Client: The target is a glutamine amidotransferase domain-containing protein from the TACK group: MDFIPRCEVPLLGVCFGHQLLCTAFGAKTASLPNPVIDRFEQVNVIQTGDILSRFRKGQVVPLAEYHNDYVLKDSLENAGFNLIADSPSCEVEAVKHKNRLFFGVQFHPERITIGNETHPEGHQIIDNFYCNNVKRLGI

The starting design is a 79-residue minibinder: MSEEEEKKIIKLAKKAVEGVIAKNEELAKRIKVEAEIIPTKDLFKRLDEFDEEGALGVIIRPLDEEGEKVLLVAEFYKN

The two are predicted to dock like this:
């Protein structure tokens, strides 16, 4: 059986970029009742694999957040996204498109230090994005 | 990829994101979009710089399967 899948160029939307990605596919946003201001949030993994590789379902991962708006969970199915993470403050923390290599995260994975607190898991998520979706040629 | 091809990609990406923002007229009045292509090895440093510059968010798109260069589209408040 020979199968050569077409590689789509992957995309990762971060914070406002995640919200733009979701709305471009028909999702909706709203304002949080209480803004998240520059802190590590306890993000719950709903679905592991791909950008959330090396995390287990139900694992709580500390990730940096600073946002006033969020994507509405009820609007994700119509936009073609699977919910892959949530948190106590935000019902949609991470999404994957069902048919495209498109991912969105509400947190800031690049920011791993706030004050004296350091949690490197955000960098792992960016590395997962590249490792699992940007194919290396020439092994 | 030539510098001319990269310039075209930057313009198209900026226009595409501006188009999504433009669906909300009030939002479009307040948001500016910047796009650039950088070596992937500089990604974390550039993301930190965007954060310091007050970026609201960023879109990260590798240019090809080799992942040597990455397109970044950042969103900011106009001032």
């Amino acid at each position: 059986m020979d199968f050569i899948p077409r590689c789509e160029v992957p995309l990762l939307g971060v914070c406002f970029g995640h919200q733009l990605l979701c709305t471009a596919f028909g999702a909706k946003t709203a304002s949080l009742p209480n803004p998240v201001i520059d802190r590590f949030e306890q993000v719950n993994v709903i679905q592991t694999g791909d950008i959330l590789s090396r995390f287990r379902k139900g694992q709580v991962v500390p990730l940096a957040e600073y946002h006033n708006d969020y994507v509405l969970k009820d609007s994700l199915e119509n936009a073609g996204f699977n919910l892959i993470a949530d948190s106590p403050s935000c019902e949609v923390e991470a999404v994957k498109h069902k048919n495209r290599l498109f991912f969105g995260v509400q947190f800031h994975p690049e920011r791993i230090t706030i004050g004296n607190e350091t949690h490197p898991e955000g960098h792992q998520i960016i590395d997962n994005f590249y490792c699992n979706n940007v194919k290396r040629l020439g092994i | 990829m030539s510098e001319e091809e990269e310039k075209k990609i930057i313009k198209l990406a900026k226009k595409a994101v501006e188009g999504v923002i433009a669906k909300n007229e009030e939002l479009a009045k307040r948001i500016k979009v910047e796009a650039e292509i950088i070596p992937t090895k500089d990604l974390f440093k550039r993301l930190d710089e965007f954060d310091e510059e007050g970026a609201l968010g960023v879109i990260i798109r590798p240019l090809d399967e080799e992942g040597e260069k990455v397109l970044l589209v950042a969103e900011f408040y106009k001032n």

How does it sit?

Consultant: All structures and binding effects here are computed, not measured. The binder's third strand pairs with the target, Leu56, Val58 and Ile60 making backbone hydrogen bonds to target Phe16, Val14 and Leu12, respectively. Its third helix lies against target Glu110, His123, Ile126 and Tyr130, while its first reaches target Leu20 and Ala24.

Client: Our first trial is p.Ile60Thr. Does it cost us anything in binding?

Consultant: Yes, predicted binding drops sharply. Ile60 both hydrogen-bonds and packs with target Leu12; with threonine, no reliable pose emerges. A smaller, polar side chain probably serves this greasy spot poorly.

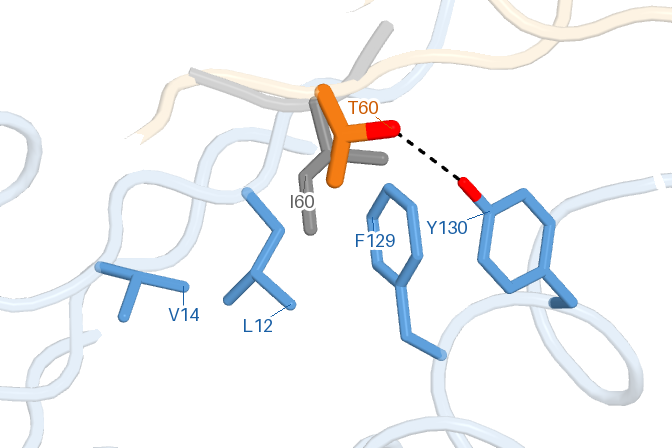
p.Ile60Thr near target Leu12, Val14, Phe129 and Tyr130, with the old side chain gray, the new orange and target residues blue. These views use one predicted model apiece and draw its polar contacts as dashes; some don't hold up in repeat predictions, and the text doesn't count them.

Client: Is p.Ile59Met likely to gain or lose affinity?

Consultant: Likely to lose a great deal. Ile59 rests on target Leu11 and Gly17, whereas methionine meets Leu12 in a different pose. The branched shape may help hold the strand in place.

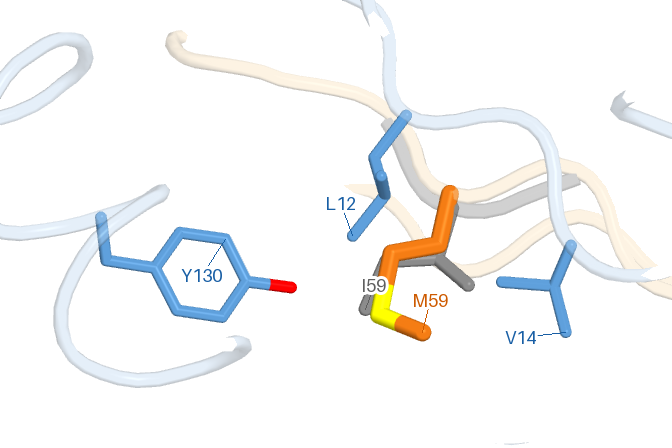
p.Ile59Met with target Leu12, Val14 and Tyr130, the old binder overlaid on the new pose.

Client: Does p.Glu65Gln bind more strongly than the running best?

Consultant: No, modelled binding weakens greatly. Glu65, in a loop, only grazes target Cys7 and the stretch from Val134 to Leu137, yet glutamine leaves the binder's placement uncertain. Such faint contacts don't explain the loss.

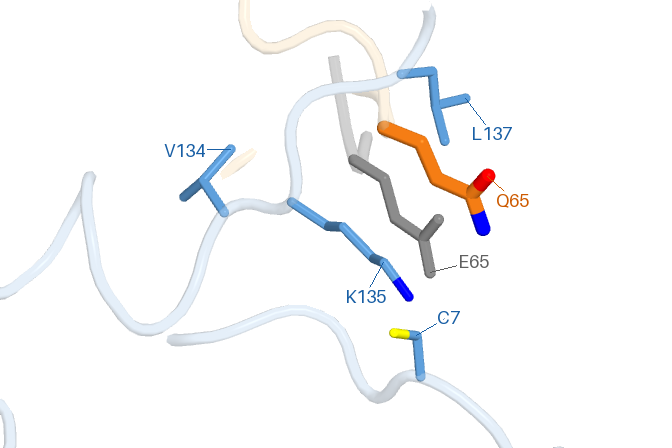
p.Glu65Gln overlaid on the earlier pose, near target Cys7, Val134, Lys135 and Leu137.

Client: Would p.Leu27Ile help or hurt?

Consultant: Hurt badly, by prediction. Leu27, in the second helix, leans on target Phe16; its isomer yields no dependable pose. Branching nearer the backbone may spoil the fit or the helix.

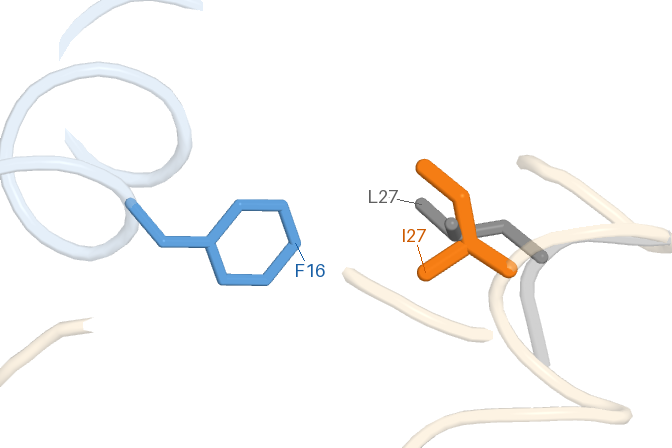
p.Leu27Ile beside target Phe16.

Client: Does p.Leu56His cost us binding?

Consultant: Yes, a large loss is expected. Leu56 packs against target Phe16 as well as bonding to its backbone. With histidine no clear pose forms, perhaps because a polar ring suits this hydrophobic cluster poorly.

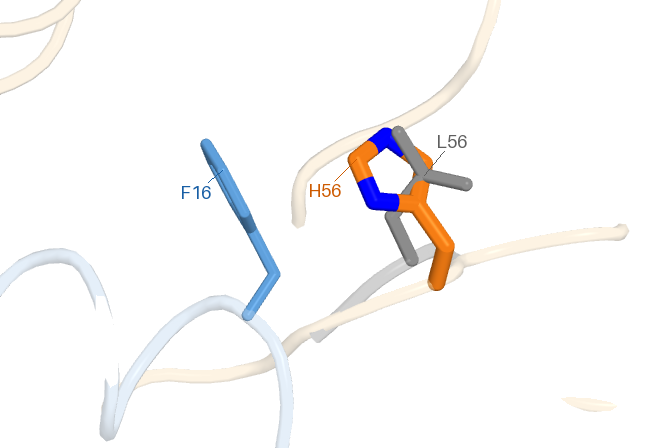
p.Leu56His beside target Phe16.

Client: Assess p.Pro62Ser for affinity.

Consultant: Likely to lose heavily. Pro62 nestles among target Pro10, Phe129, Tyr130 and Val134. With serine the binder sits differently, and this residue meets target Phe16 instead. Proline's rigid, nonpolar ring presumably anchors the strand's end.

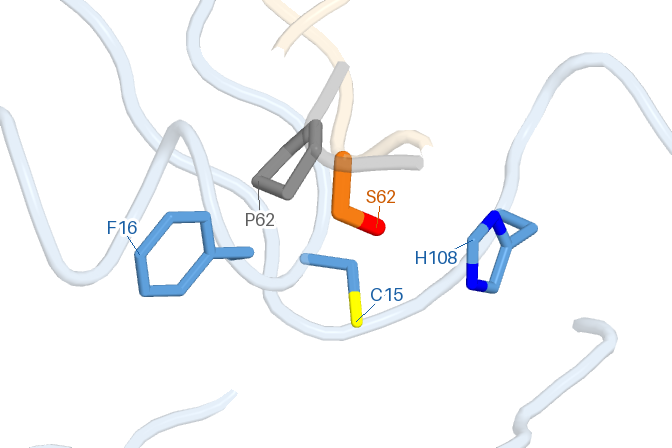
p.Pro62Ser with target Cys15, Phe16 and His108, the old binder overlaid on the new pose.

Client: Does p.Leu43Phe bring stronger binding?

Consultant: No, predicted binding is far weaker. Leu43, in the third helix, contacts target Tyr130, but the phenylalanine variant has no convincing pose. The ring may be too bulky.

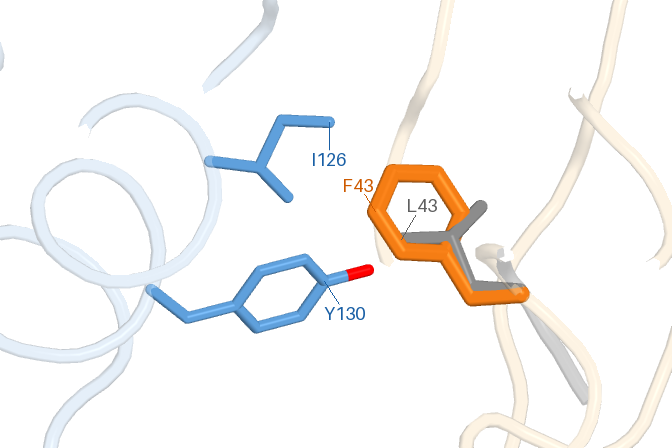
p.Leu43Phe overlaid on the earlier pose, near target Ile126 and Tyr130.

Client: Would p.Glu65Arg help or hurt?

Consultant: Help, according to the predictions, and it becomes the running best. Where glutamate hardly touched, Arg65 hydrogen-bonds to the target's Glu8 backbone and makes a backbone-to-backbone bond with Lys135. Binder Ala13 and Ala16 also pick up target Phe3, and binder Phe44 reaches target Ile139. Since glutamine fares badly, arginine's reach or positive charge probably matters more than simply removing the acid.

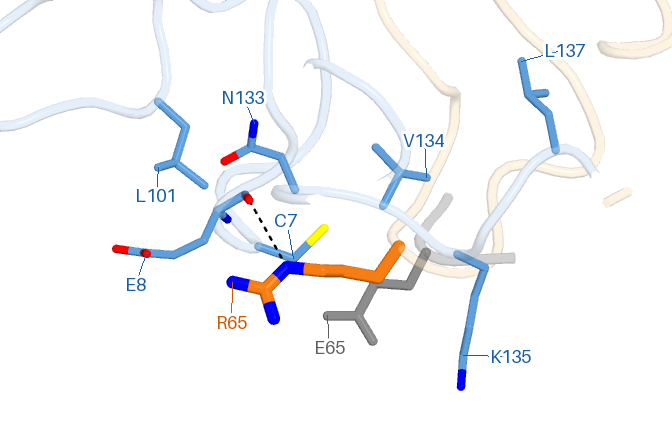
p.Glu65Arg among target residues including Glu8, Val134, Lys135 and Leu137.

Client: With Arg65 carried forward, does p.Pro62Lys cost us anything?

Consultant: Yes, computed binding falls steeply. Proline's fit among target Pro10, Phe129, Tyr130 and Val134 gives way to no trustworthy pose. Like serine, lysine lacks the compact ring this nonpolar pocket seems to favor.

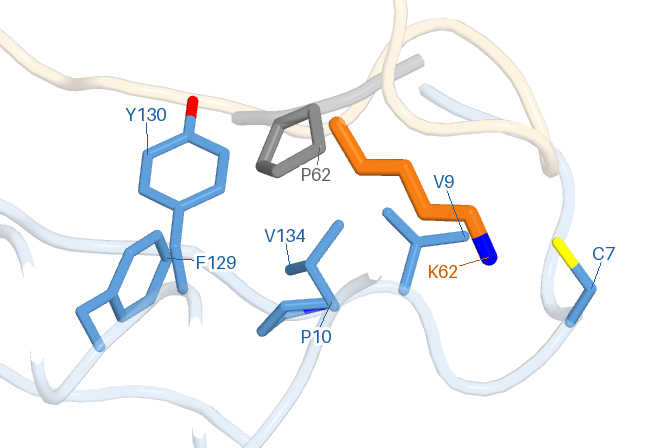
p.Pro62Lys overlaid on the earlier pose, near target Pro10, Phe129, Tyr130 and Val134.

Client: Is p.Ile60Ser likely to gain or lose affinity?

Consultant: Likely to lose, by a wide margin. As with threonine, the pairing with target Leu12 is replaced by an uncertain pose. Both could make the backbone bond, so the missing hydrophobic bulk is the probable cause.

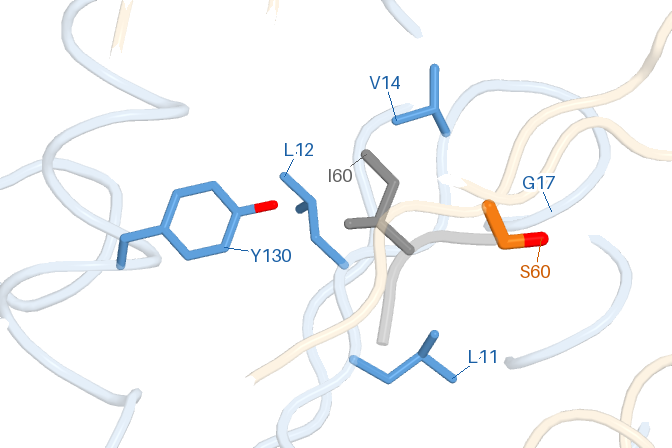
p.Ile60Ser near target Leu11, Leu12, Val14, Gly17 and Tyr130.

Client: Does p.Phe44Tyr outdo the running best?

Consultant: Yes, stronger binding is predicted, so we keep it. This third-helix ring still packs on target His123 and Ile126, though no longer on Ile139, and gains hydrogen bonds to Asp127 and the His123 backbone. The hydroxyl apparently finds polar partners at the edge of a hydrophobic patch. Binder Arg61 also trades a hydrogen bond to the target's Met1 backbone for one to Arg6.

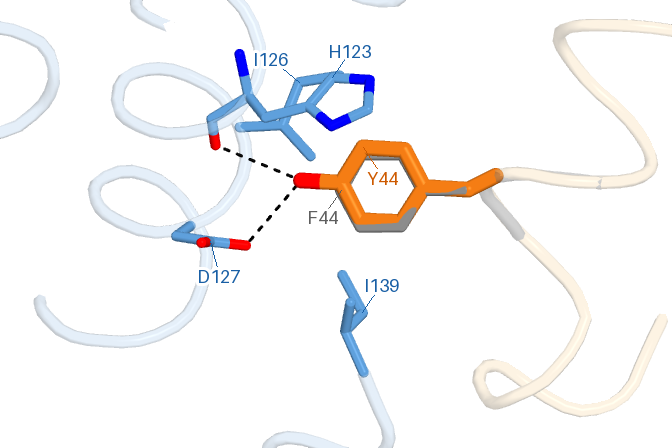
p.Phe44Tyr with target His123, Ile126, Asp127 and Ile139.

Client: Would p.Leu27Tyr help or hurt?

Consultant: Hurt considerably, in the model. The pose changes, and residue 27 leaves target Phe16 for Tyr130 and Val134. Taken with isoleucine, this suggests the Phe16 contact depends on leucine's particular shape.

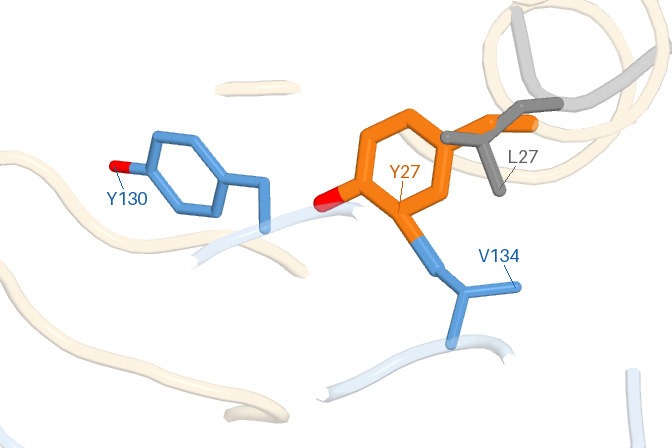
p.Leu27Tyr with target Tyr130 and Val134, the old binder overlaid on the new pose.

Client: Does p.Glu66Phe + p.Glu75Phe cost us binding?

Consultant: Yes, predicted binding suffers severely. Loop residue Glu66 has a salt bridge to target Lys135, and Glu75, in the fourth strand, lies on target Phe16 and Leu20. The variant has no credible pose. Lost charge pairing or crowding could be responsible; neither replacement is isolated.

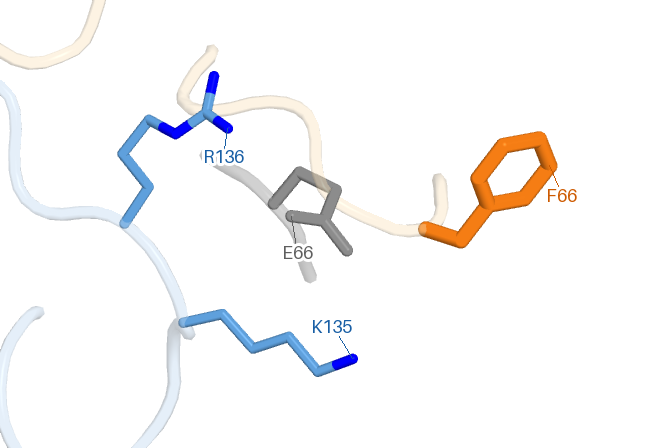
p.Glu66Phe, with the variant overlaid on the earlier pose, near target Lys135 and Arg136.

Client: Assess whether p.Arg61Met gains or loses affinity.

Consultant: Likely neither; affinity probably holds, and the running best keeps arginine. Methionine retains packing on target Val9 and Leu11, but not on Ile4 or Phe102, and gives up the hydrogen bonds to the Arg6 and Val9 backbones. Binder Arg65 also loses its bond to target Lys135. Nonpolar packing may be what position 61 mainly supplies.

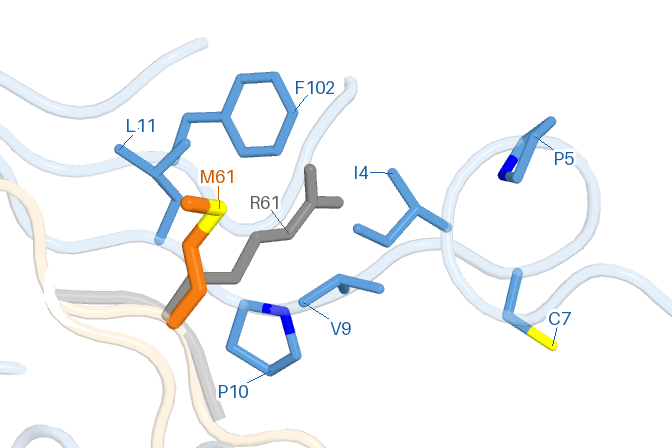
p.Arg61Met among target residues including Ile4, Val9, Leu11 and Phe102.

Client: Does p.Ala74Pro + p.Glu75Gln bring stronger binding?

Consultant: Yes, predicted binding strengthens, and both join the running best. Gln75 keeps the packing on target Phe16 and Leu20 and adds a hydrogen bond to the Gly17 backbone, while binder Arg61 lets go of target Arg6 and Phe102. Position 74 has no steady target contact before or after. A neutral amide plausibly suits this nonpolar patch better than an acid, but proline could contribute by shaping the backbone, so the credit can't be divided.

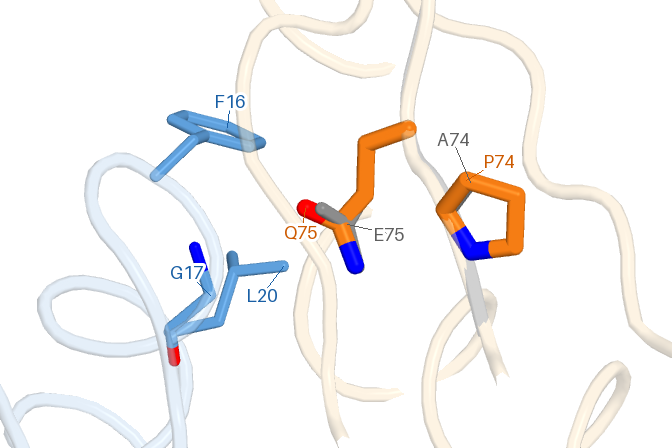
p.Ala74Pro + p.Glu75Gln with target Phe16, Gly17 and Leu20.

Client: Would p.Leu47Lys + p.Asp51Asn help or hurt?

Consultant: Hurt greatly, the predictions say. Both third-helix residues touch target Glu110, Asp51 with a like charge. Easing that repulsion sounds attractive, yet the variant finds no reliable pose. Losing leucine's packing might outweigh it, though the effects can't be separated.

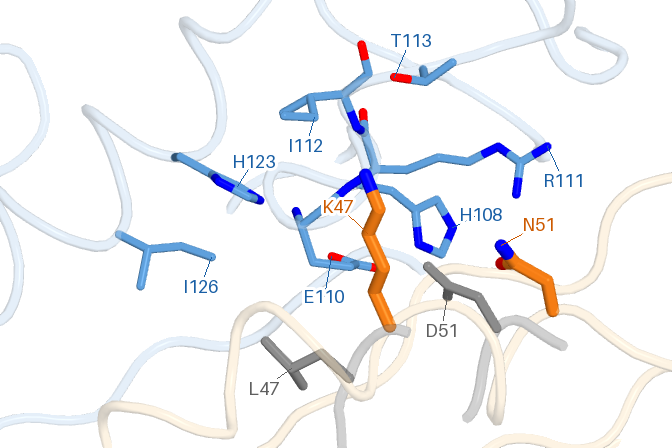
p.Leu47Lys + p.Asp51Asn overlaid on the earlier pose, near target residues including Glu110, Arg111 and His123.

Client: Does p.Ala16Met cost us anything?

Consultant: No, computed binding stays about level, and the running best stands. In this background, neither side chain at this first-helix position keeps steady contact with the target. Binder Asp51 gains a salt bridge to target Arg111 and Arg65 regains its bond to the target's Glu8 backbone, without evident benefit.

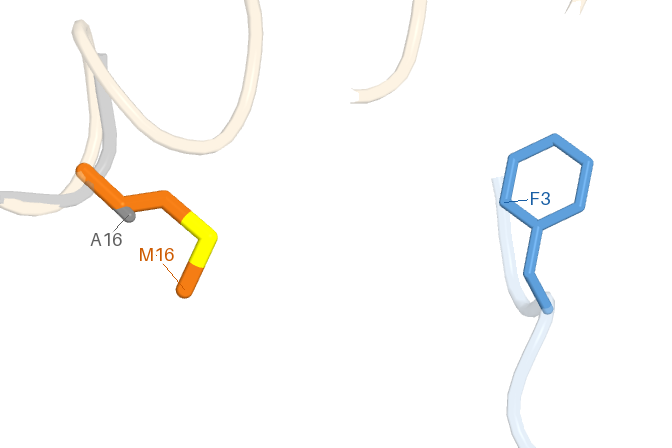
p.Ala16Met near target Phe3.

Client: Which design is best overall?

Consultant: The one carrying p.Phe44Tyr + p.Glu65Arg + p.Ala74Pro + p.Glu75Gln, with a confidently modelled interface and far better predicted binding than the start: MSEEEEKKIIKLAKKAVEGVIAKNEELAKRIKVEAEIIPTKDLYKRLDEFDEEGALGVIIRPLDREGEKVLLVPQFYKN

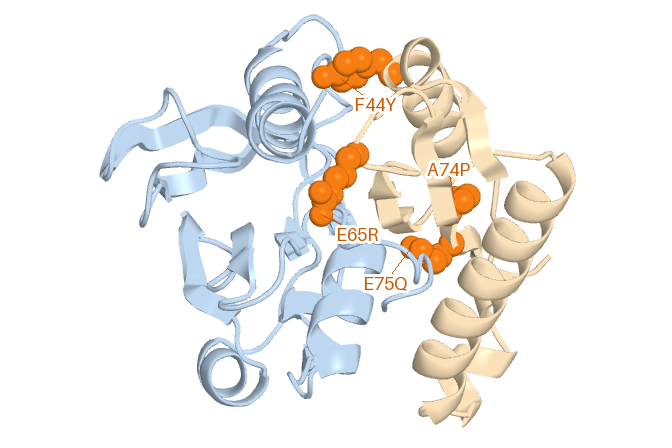
The final complex, with the target pale blue, the binder pale orange and side chains differing from the start as orange spheres.

Client: So what does this target want from a binder?

Consultant: The predictions favor a strand paired with target Leu12, Val14 and Phe16, carrying hydrophobic Leu56, Val58, Ile59 and Ile60, and ending with Pro62 in the pocket by target Phe129 and Tyr130. They favor keeping leucine at binder positions 27 and 43, against target Phe16 and Tyr130.

Around that core, they favor side chains that combine packing with polar groups: Tyr44 by target His123 and Asp127, and Gln75, alongside Pro74, by target Gly17. Arginine is preferred at 65, although its contacts vary and it finally rests on target Leu137. Binder positions 16 and 61 tolerate methionine.

They argue against polar replacements at 56, 60 and 62, against glutamine at 65, and against reshaping the side chains at 27, 43 or 59, where even conservative hydrophobic swaps unsettle the modelled pose.